# Fitting a minibinder to starvation-inducible DNA-binding protein

How does a small protein grip a surface that water already solvates well? This site on starvation-inducible DNA-binding protein consists of helices rich in charged side chains and an adjoining, largely polar loop. A binder must make up for the water it displaces with interactions of its own.

Target sequence: MNTNIGITEANRQQVVNQLVKLLADEFLLYTKTRNAHWNVEGPDFHSMHLFFESQYEELDEIMDSVAERIRTLGHYAPGTLKSFLEHTHLTEYSERDNNSLGFIKELLEDHESIIEFLRGNIDAFTNTYKDAGTSDYITGLMETHEKMAWMLRAHYRK

Starting binder, a helical protein of 80 residues: SAQEALDAELDRAAAEFLELVRRDAESEEVLQADRRAMRAAFAHPDGLSPEQRALKRRLRREYARFVERRMRERRRRERQ

Backbone model:
Amino acid sequence: MNTNIGITEANRQQVVNQLVKLLADEFLLYTKTRNAHWNVEGPDFHSMHLFFESQYEELDEIMDSVAERIRTLGHYAPGTLKSFLEHTHLTEYSERDNNSLGFIKELLEDHESIIEFLRGNIDAFTNTYKDAGTSDYITGLMETHEKMAWMLRAHYRK
Amino acid sequence: SAQEALDAELDRAAAEFLELVRRDAESEEVLQADRRAMRAAFAHPDGLSPEQRALKRRLRREYARFVERRMRERRRRERQ
Repeated sequence: MNTNIGITEANRQQVVNQLVKLLADEFLLYTKTRNAHWNVEGPDFHSMHLFFESQYEELDEIMDSVAERIRTLGHYAPGTLKSFLEHTHLTEYSERDNNSLGFIKELLEDHESIIEFLRGNIDAFTNTYKDAGTSDYITGLMETHEKMAWMLRAHYRK
Repeated sequence: SAQEALDAELDRAAAEFLELVRRDAESEEVLQADRRAMRAAFAHPDGLSPEQRALKRRLRREYARFVERRMRERRRRERQ
């Protein structure tokens, strides 16, 4: 089945290669945010429980949209935990107490890493791969992650 | 070449990480070295060779073992 949307197969493959890495990162970040939601302890438990829930609900929507963008470009999205672990650059384990600031630090660093990846692909998607639509799409994701990162960072005062 | 630079950076970051694990460095140091190695692998635009994928899997296993060892030691101290 041909995907005749004005972008060559070679260029669609290149964009998809980056989106597969992104989807893996988003899935890992979602899972880590759920872990924070389940396991946070401390006097701020209630507010953090709800805060982390709002974050992973947003990440759930992001994951779905990334997978569907891959489909729109004519490729299957990866859908196994093995594939996500293979493609992600995020780290699942760390030695920490289950207090809110420990989880927040880890999640913030992951959001910032994803923001860097998204920002680094904007020009290439438009100018190298001729996919301005996906470039615009990931620009929106970058802005969403920047806002989520701000909400996390605000817990540190400085 | 650009490819050679990316391969060299992955090798360098992997070696740094493994050395920190071997000498039982501080948890934060090892975590940041793991993150640098994973970012180096992630930077490859066309993906990793089979050897590089195996290296990445090894680094992932070594980090998981390091964390498990540290958590077991912490739990043991807390019970004493």

Every structure and binding outcome described here is computed, not measured. Each trial edits the working design, meaning the best binder so far.

## Arg39Glu/Arg70Met

Binder Arg39, in helix 2, grazes target His89, Ser113 and Glu116, while Arg70, in helix 3, rests against target Glu95. What happens when they become glutamate and methionine?

Predicted affinity falls sharply, and no reliable binding pose emerges. Removing positive charges and adding a negative one probably suits this acidic surface poorly.

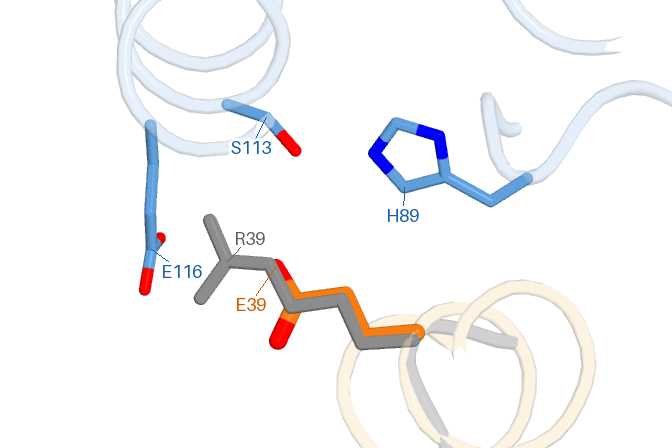
Arg39Glu is overlaid on the earlier pose, with the old side chain gray, the new one orange, and target His89, Ser113 and Glu116 blue. These views use one predicted model apiece and draw its polar contacts as dashes; the text follows the consensus of the predictions, so the two can differ.

## Lys56Tyr/Arg60Tyr

In binder helix 3, Lys56 hydrogen-bonds to the target backbone at Glu86 and Thr88, and Arg60 to target Thr91 and the Leu90 backbone. How do tyrosines compare?

They come out far behind in the prediction, with no dependable pose. Rigid rings may struggle to reach backbone oxygens accessible to flexible side chains.

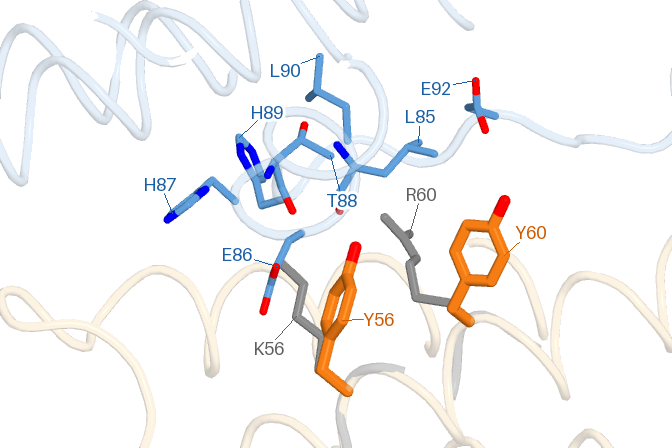
Lys56Tyr/Arg60Tyr is overlaid on the earlier pose near target Glu86, Thr88 and Leu90.

## Lys56Arg/Arg70Tyr

Binder Lys56 bonds to the target backbone, and Arg70 lies against target Glu95. What follows from arginine at the first position and tyrosine at the second?

The pair is predicted to destabilize the complex greatly, leaving its geometry uncertain. Arginine's bulkier tip, the charge lost at position 70, or both could be responsible.

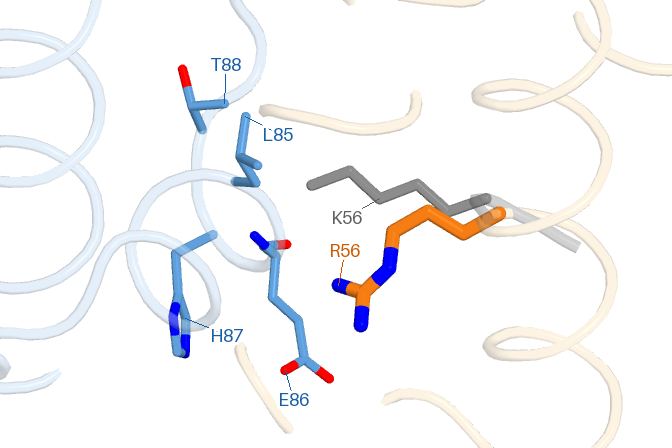
Lys56Arg is overlaid on the earlier pose beside target Leu85 through Thr88.

## Lys56Arg/Arg60His

Binder Lys56 and Arg60 both donate hydrogen bonds to the target stretch from Glu86 to Thr91. Can arginine and histidine, also donors, do that job?

Predicted affinity falls, and the binder cannot be placed reliably. Reach and shape may matter as well as the ability to donate a bond.

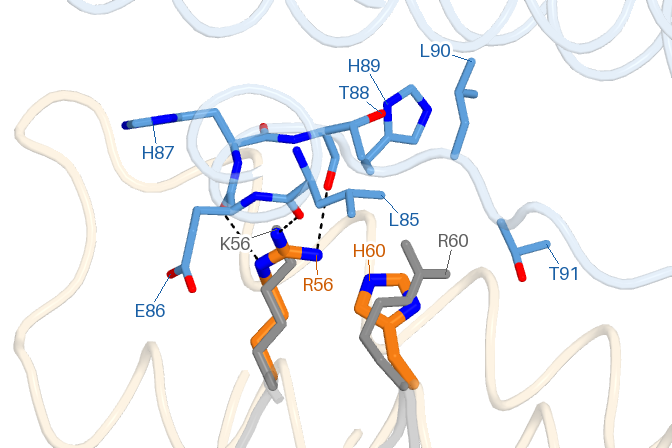
Lys56Arg/Arg60His appears with target Leu85 through Thr91.

## Ser27Lys/Tyr63Phe

Binder Ser27, in helix 2, hydrogen-bonds to target Glu95. Binder Tyr63, in helix 3, contacts target Thr91 and Tyr93 and bonds to the latter's backbone. How do lysine and phenylalanine fare?

This variant comes out far behind in the prediction and lacks a trustworthy pose. Phenylalanine has no hydroxyl to bond with, and lysine may be too long for serine's place.

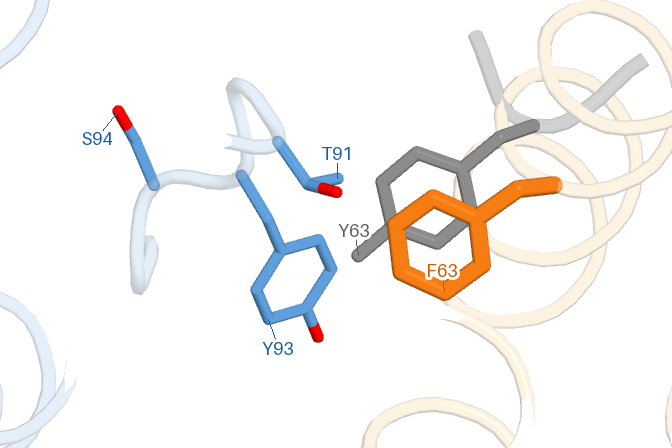
Tyr63Phe is shown with target Thr91, Tyr93 and Ser94.

## Arg35Glu/Arg70Asn

Binder Arg35, in helix 2, contacts target Glu109, bonds to its backbone and forms a salt bridge with Asp110, but also sits near the target's positive Lys32. Binder Arg70 touches target Glu95. What if the first charge is reversed and the second removed?

Predicted affinity drops steeply, with no credible pose. Repulsion from the target's acids plausibly outweighs any relief near its Lys32.

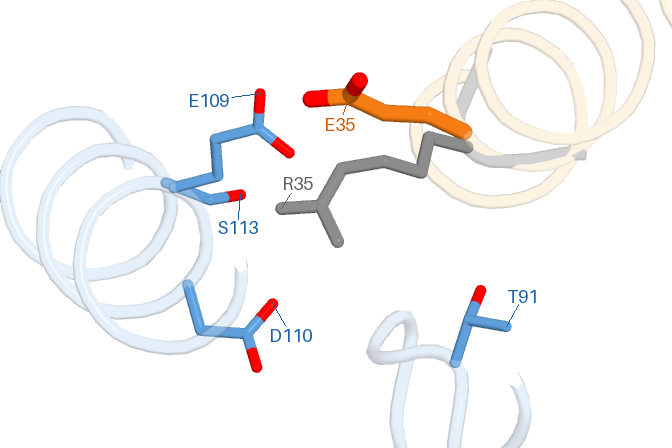
Arg35Glu is overlaid on the earlier pose near target Glu109, Asp110 and Ser113.

## Ser27Arg/Pro45His

Binder Ser27 bonds to target Glu95, and the backbone of Pro45, in a binder loop, bonds to target Gln18. What do arginine and histidine bring?

They are predicted to destabilize the complex severely, and no pose is convincing. Arginine might crowd its neighbors, or the loop might loosen without proline's ring.

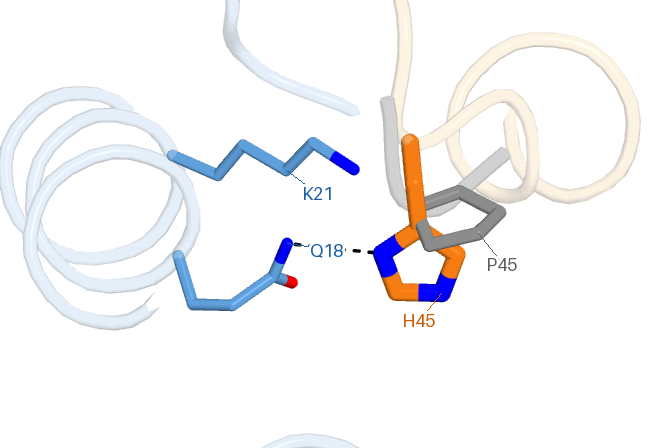
Pro45His appears beside target Gln18 and Lys21.

## Tyr63Phe/Arg74Lys

Binder Tyr63 bonds to the backbone of target Tyr93. Farther along helix 3, Arg74 bonds to the target's Arg96 backbone and pairs with its Asp97. How much do two conservative edits matter?

Predicted affinity falls a long way, and the new contacts cannot be assigned. Ring and charge both survive, which suggests that the lost hydrogen-bonding groups matter.

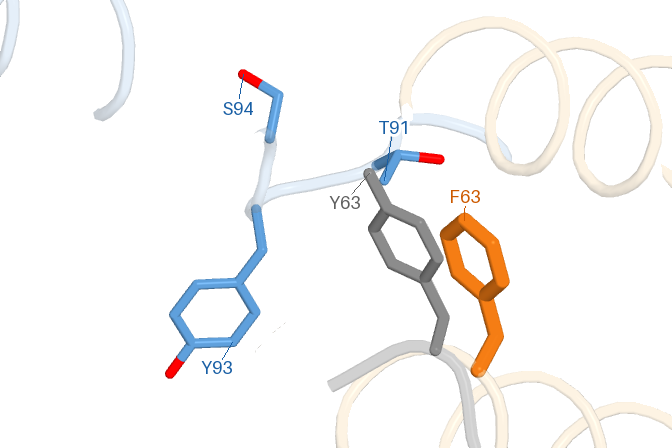
Tyr63Phe is overlaid on the earlier pose with target Thr91, Tyr93 and Ser94.

## Tyr63Leu/Arg70Lys

Binder Tyr63 lies against target Thr91 and Tyr93, and binder Arg70 against target Glu95. What happens with leucine and lysine there?

The prediction puts this pair far behind, without a settled pose. Leucine may be a poor substitute for a flat ring with a polar tip, though lysine could share the blame.

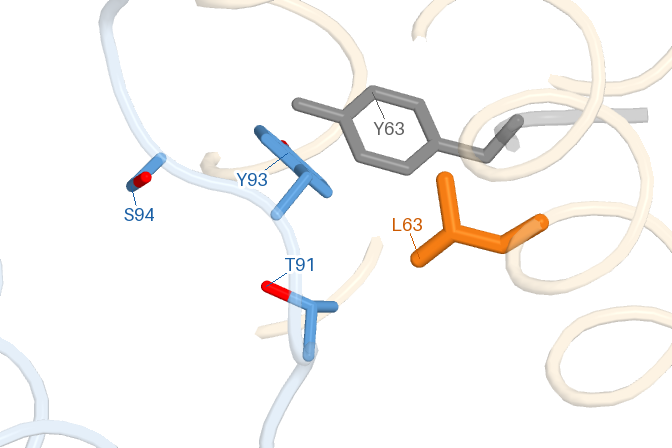
Tyr63Leu is drawn with target Thr91, Tyr93 and Ser94.

## Gln32Asp/Tyr63Trp

Binder Gln32, in helix 2, brushes target Lys105 and Glu109, while binder Tyr63 sits on the target loop. How do an acid and a larger ring perform?

They are predicted to destabilize the complex, and the pose is unreliable. Tryptophan may fit awkwardly, or aspartate may repel target Glu109. The starting binder remains the working design.

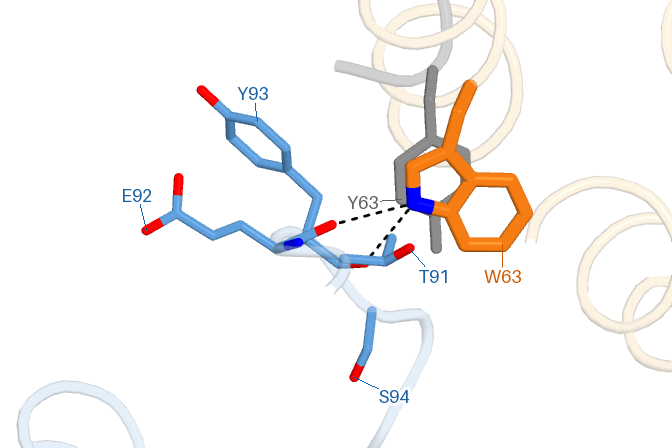
Tyr63Trp appears with target Thr91 through Ser94.

## Phe42Arg/Met71Gln

Binder Phe42, late in helix 2, touches target Lys21, Asp25, His89 and Phe117, and its backbone bonds to that lysine. Binder Met71, in helix 3, leans on target Glu95. What comes of making both polar?

Predicted affinity rises, and both edits enter the working design. Arg42 keeps the backbone bond and the contacts with target His89 and Phe117, adding salt bridges to Asp25 and Glu116 and hydrogen bonds to Ser113. Gln71 only skims target Ser94 and Glu95. Arginine seems suited to a patch of rings bordered by acids, although neither edit is tested alone.

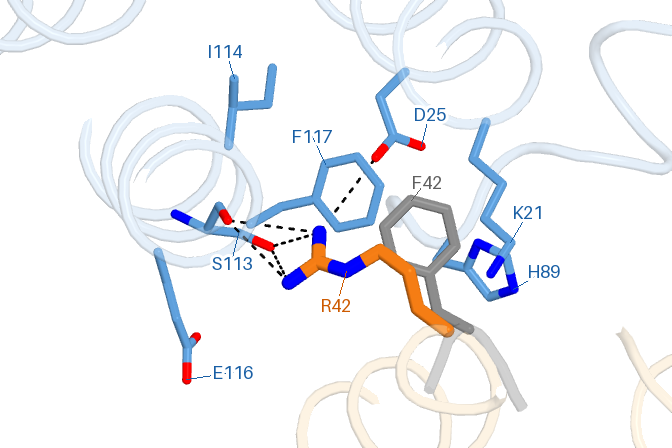
Phe42Arg is shown among target Lys21, Asp25, His89, Ser113, Glu116 and Phe117.

## Leu31Arg/Arg60Gln

Binder Leu31, in helix 2, rests on target Thr91. Binder Arg60 bonds to that threonine and the target's Leu90 backbone. What if one position gains an arginine and the other loses one?

The variant comes out ahead in the prediction and becomes the working design. Arg31 forms salt bridges with target Glu106 and Glu109 despite nearby Lys105, while Gln60 scarcely reaches target Leu85 and Thr88. Binder Lys56 and Val67 gain contacts with target His89 and Glu95, respectively, and binder Tyr63 loses its bond to target Tyr93. The new charge pairs may outweigh the lost hydrogen bonds.

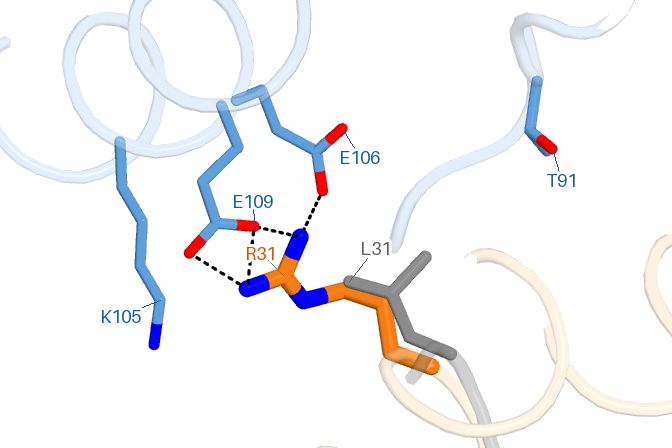
Leu31Arg appears with target Thr91, Lys105, Glu106 and Glu109.

## Glu28Asp/Ala43Phe

In binder helix 2, Glu28 pairs with target Lys105 but lies near target Glu109, and Ala43 has no lasting target contact. What do a shorter acid and an added ring do?

Predicted affinity falls. Asp28 keeps the salt bridge and avoids the like charge, while Phe43 settles against target Glu116 and Phe117. Binder Arg35 and Arg39 gain contacts, but Arg42 loses a bond to target Ser113, and binder His44 loses one to target Lys21. The ring may disturb its neighbors.

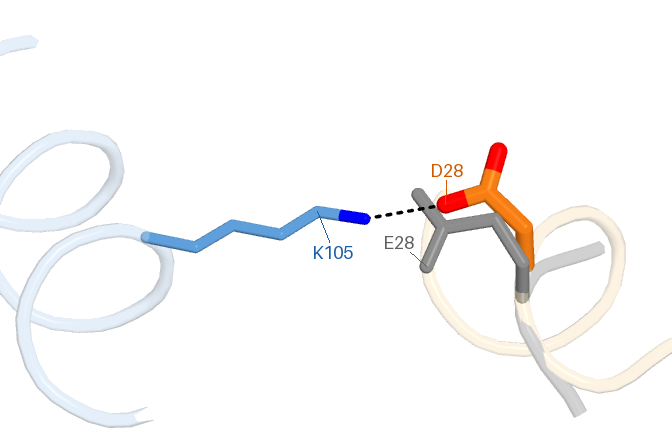
Glu28Asp is drawn beside target Lys105.

## Leu20Ala/Ala43Phe

Neither binder Leu20, in helix 1, nor Ala43 touches the target consistently. How does the same phenylalanine fare alongside a trimmed leucine?

This pair also comes out behind in the prediction. Ala20 makes no steady contact, Phe43 again meets target Glu116 and Phe117, and binder Arg42 again loses a bond to target Ser113. The repetition casts suspicion on Phe43, though removing leucine could also weaken the binder's fold.

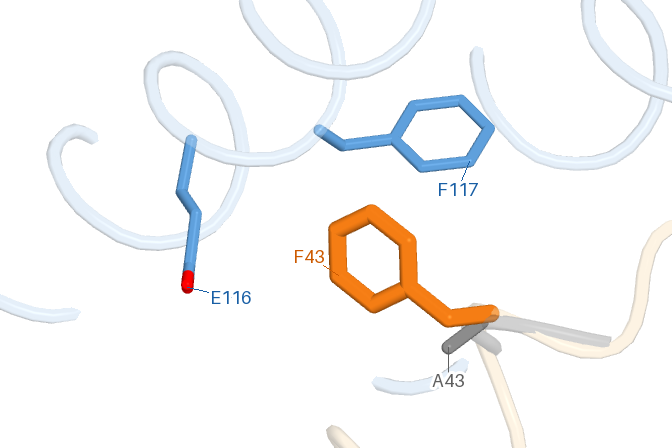
Ala43Phe is shown with target Glu116 and Phe117.

## Asp34Met/His44Ile

Binder Asp34, in helix 2, hydrogen-bonds to target Thr91, and the backbone of binder loop residue His44 bonds to target Lys21. What changes with two hydrophobic replacements?

Predicted affinity stays about level, so neither is kept. Met34 rests on target Thr91, and Ile44 preserves the backbone bond. Binder Arg42, Lys56 and Gln60 gain polar contacts, while Tyr63, Ala64 and Val67 lose some packing against the target loop. These changes may cancel.

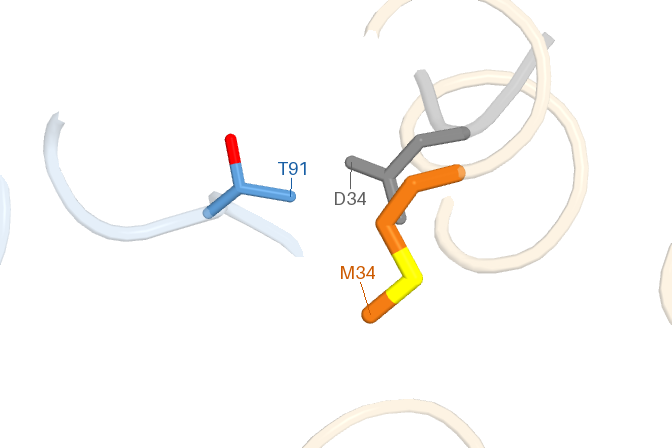
Asp34Met appears next to target Thr91.

## Glu28Asp/Arg61Glu

Binder Glu28 pairs with target Lys105, whereas Arg61, in binder helix 3, has no regular partner on the target. What results from shortening one and reversing the other's charge?

The prediction is essentially a tie, and the working design stands. Asp28 retains the salt bridge, and Glu61 stays out of steady contact. Aspartate thus seems tolerated, further implicating Phe43 in the Glu28Asp/Ala43Phe result.

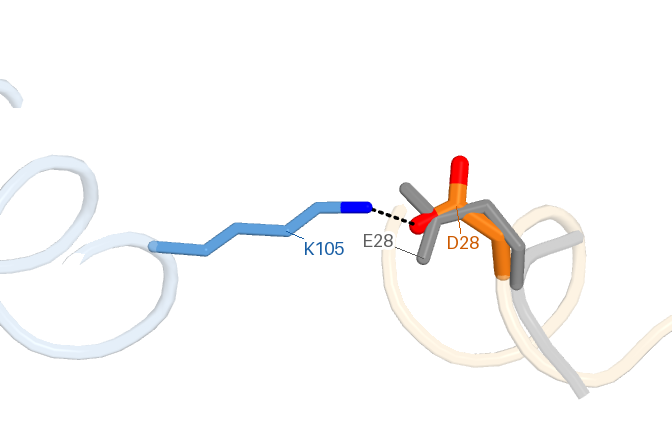
Glu28Asp is shown with target Lys105.

## Met38Asn/Pro45Asn

Binder Met38, in helix 2, presses against target His89, and the backbone of binder Pro45 bonds to target Gln18. How does asparagine serve at both positions?

The edits are predicted to destabilize the complex greatly, and no reliable pose remains. Lost nonpolar packing, a floppier loop, or both could explain this.

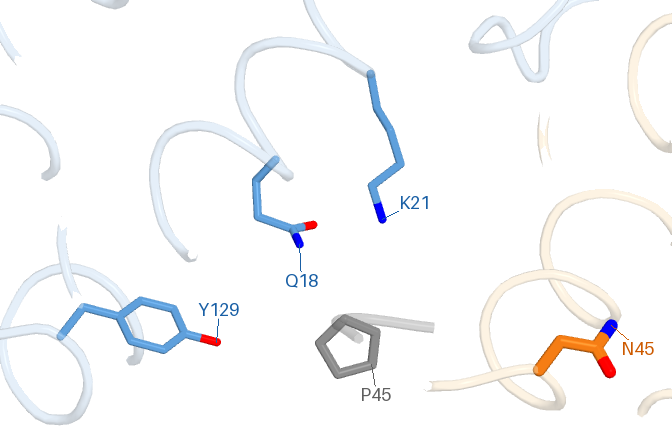
Pro45Asn is overlaid on the earlier pose near target Gln18, Lys21 and Tyr129.

## Asp34Gln/His44Tyr

Binder Asp34 still bonds to target Thr91, and the binder's His44 backbone to target Lys21. What do glutamine and tyrosine do here?

They are predicted to stabilize the complex and join the working design. Gln34 lies against target Thr91, and Tyr44 keeps the backbone bond. Binder Arg31 gains packing with target Glu106, binder Gln60 bonds to the target's Leu85 backbone, and binder Arg42 pairs with target Glu116 while releasing Asp25. Binder Gln32 and Arg35 lose hydrogen bonds to target Glu109. These mixed shifts do not clearly explain the gain.

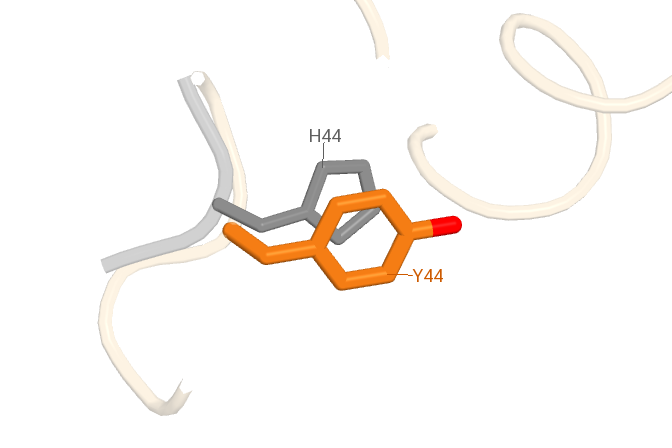
His44Tyr is shown with no target residue near enough to draw.

## Arg31Lys/Lys56Gln

Binder Arg31 pairs with target Glu106 and Glu109. Binder Lys56 bonds to target His89 and the backbone at Glu86 and Thr88. What if the first keeps its charge as lysine and the second becomes neutral?

Predicted affinity falls sharply, and the edits are dropped. Lys31 keeps both salt bridges, but Gln56 only brushes target Glu86. Binder Arg35 and Arg39 lose their bridges to target Glu109 and Glu116, although others form elsewhere. Losing the Lys56 bonds seems the likelier cause, but it is not isolated.

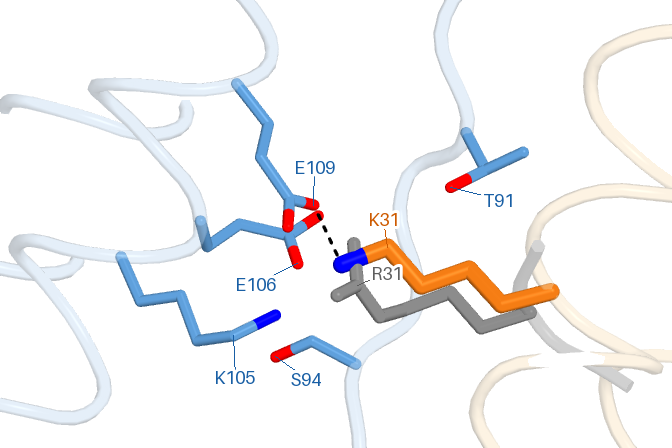
Arg31Lys appears with target Lys105, Glu106 and Glu109.

## Leu31Arg/Asp34Gln/Phe42Arg/His44Tyr/Arg60Gln/Met71Gln

The best design carries these six edits. It comes out far ahead of the starting binder in the prediction, with a confidently modelled interface.

Final sequence: SAQEALDAELDRAAAEFLELVRRDAESEEVRQAQRRAMRAARAYPDGLSPEQRALKRRLQREYARFVERRQRERRRRERQ

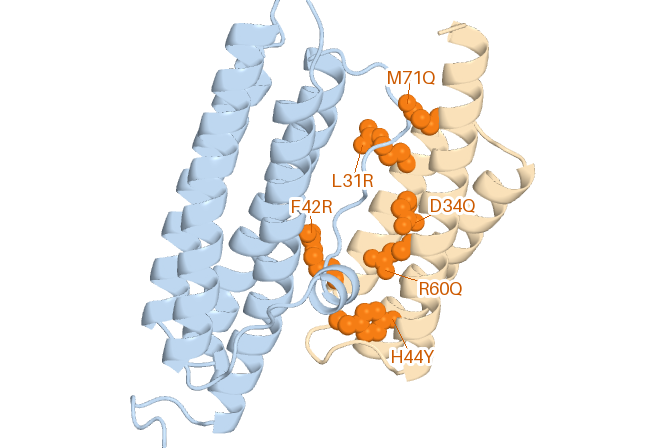
The final complex shows the target in pale blue and the binder in pale orange, with changed side chains as orange spheres.

## What this target wants from a binder

The predictions favor long, positive side chains along binder helix 2. Arg31, Arg35 and Arg39 meet the target's Glu106, Glu109 and Glu116, while binder Arg42 combines packing against target His89 and Phe117 with bonds to Ser113 and Glu116. On the same helix, they favor an acid at position 28 for target Lys105, small polar Ser27 for target Glu95, neutral Gln34 for target Thr91 and nonpolar Met38 for target His89.

In helix 3, the favored binder holds the target backbone through the amine of Lys56 and the hydroxyl-bearing ring of Tyr63, which ends up bonded to target Glu92. It keeps Arg70 beside target Glu95 and Arg74 beside target Asp97, and accepts glutamine at positions 60 and 71. Its loop residues Tyr44, Pro45 and Asp46 bond to target Lys21, Gln18 and Gln14, respectively.

The predictions argue against acids at binder positions 35 and 39, a bulky ring at 43, and replacing Ser27, Pro45, Lys56, Tyr63 or Arg70, even with a similar residue where one is tried. Because every trial pairs two edits, each of these single-position preferences remains an inference.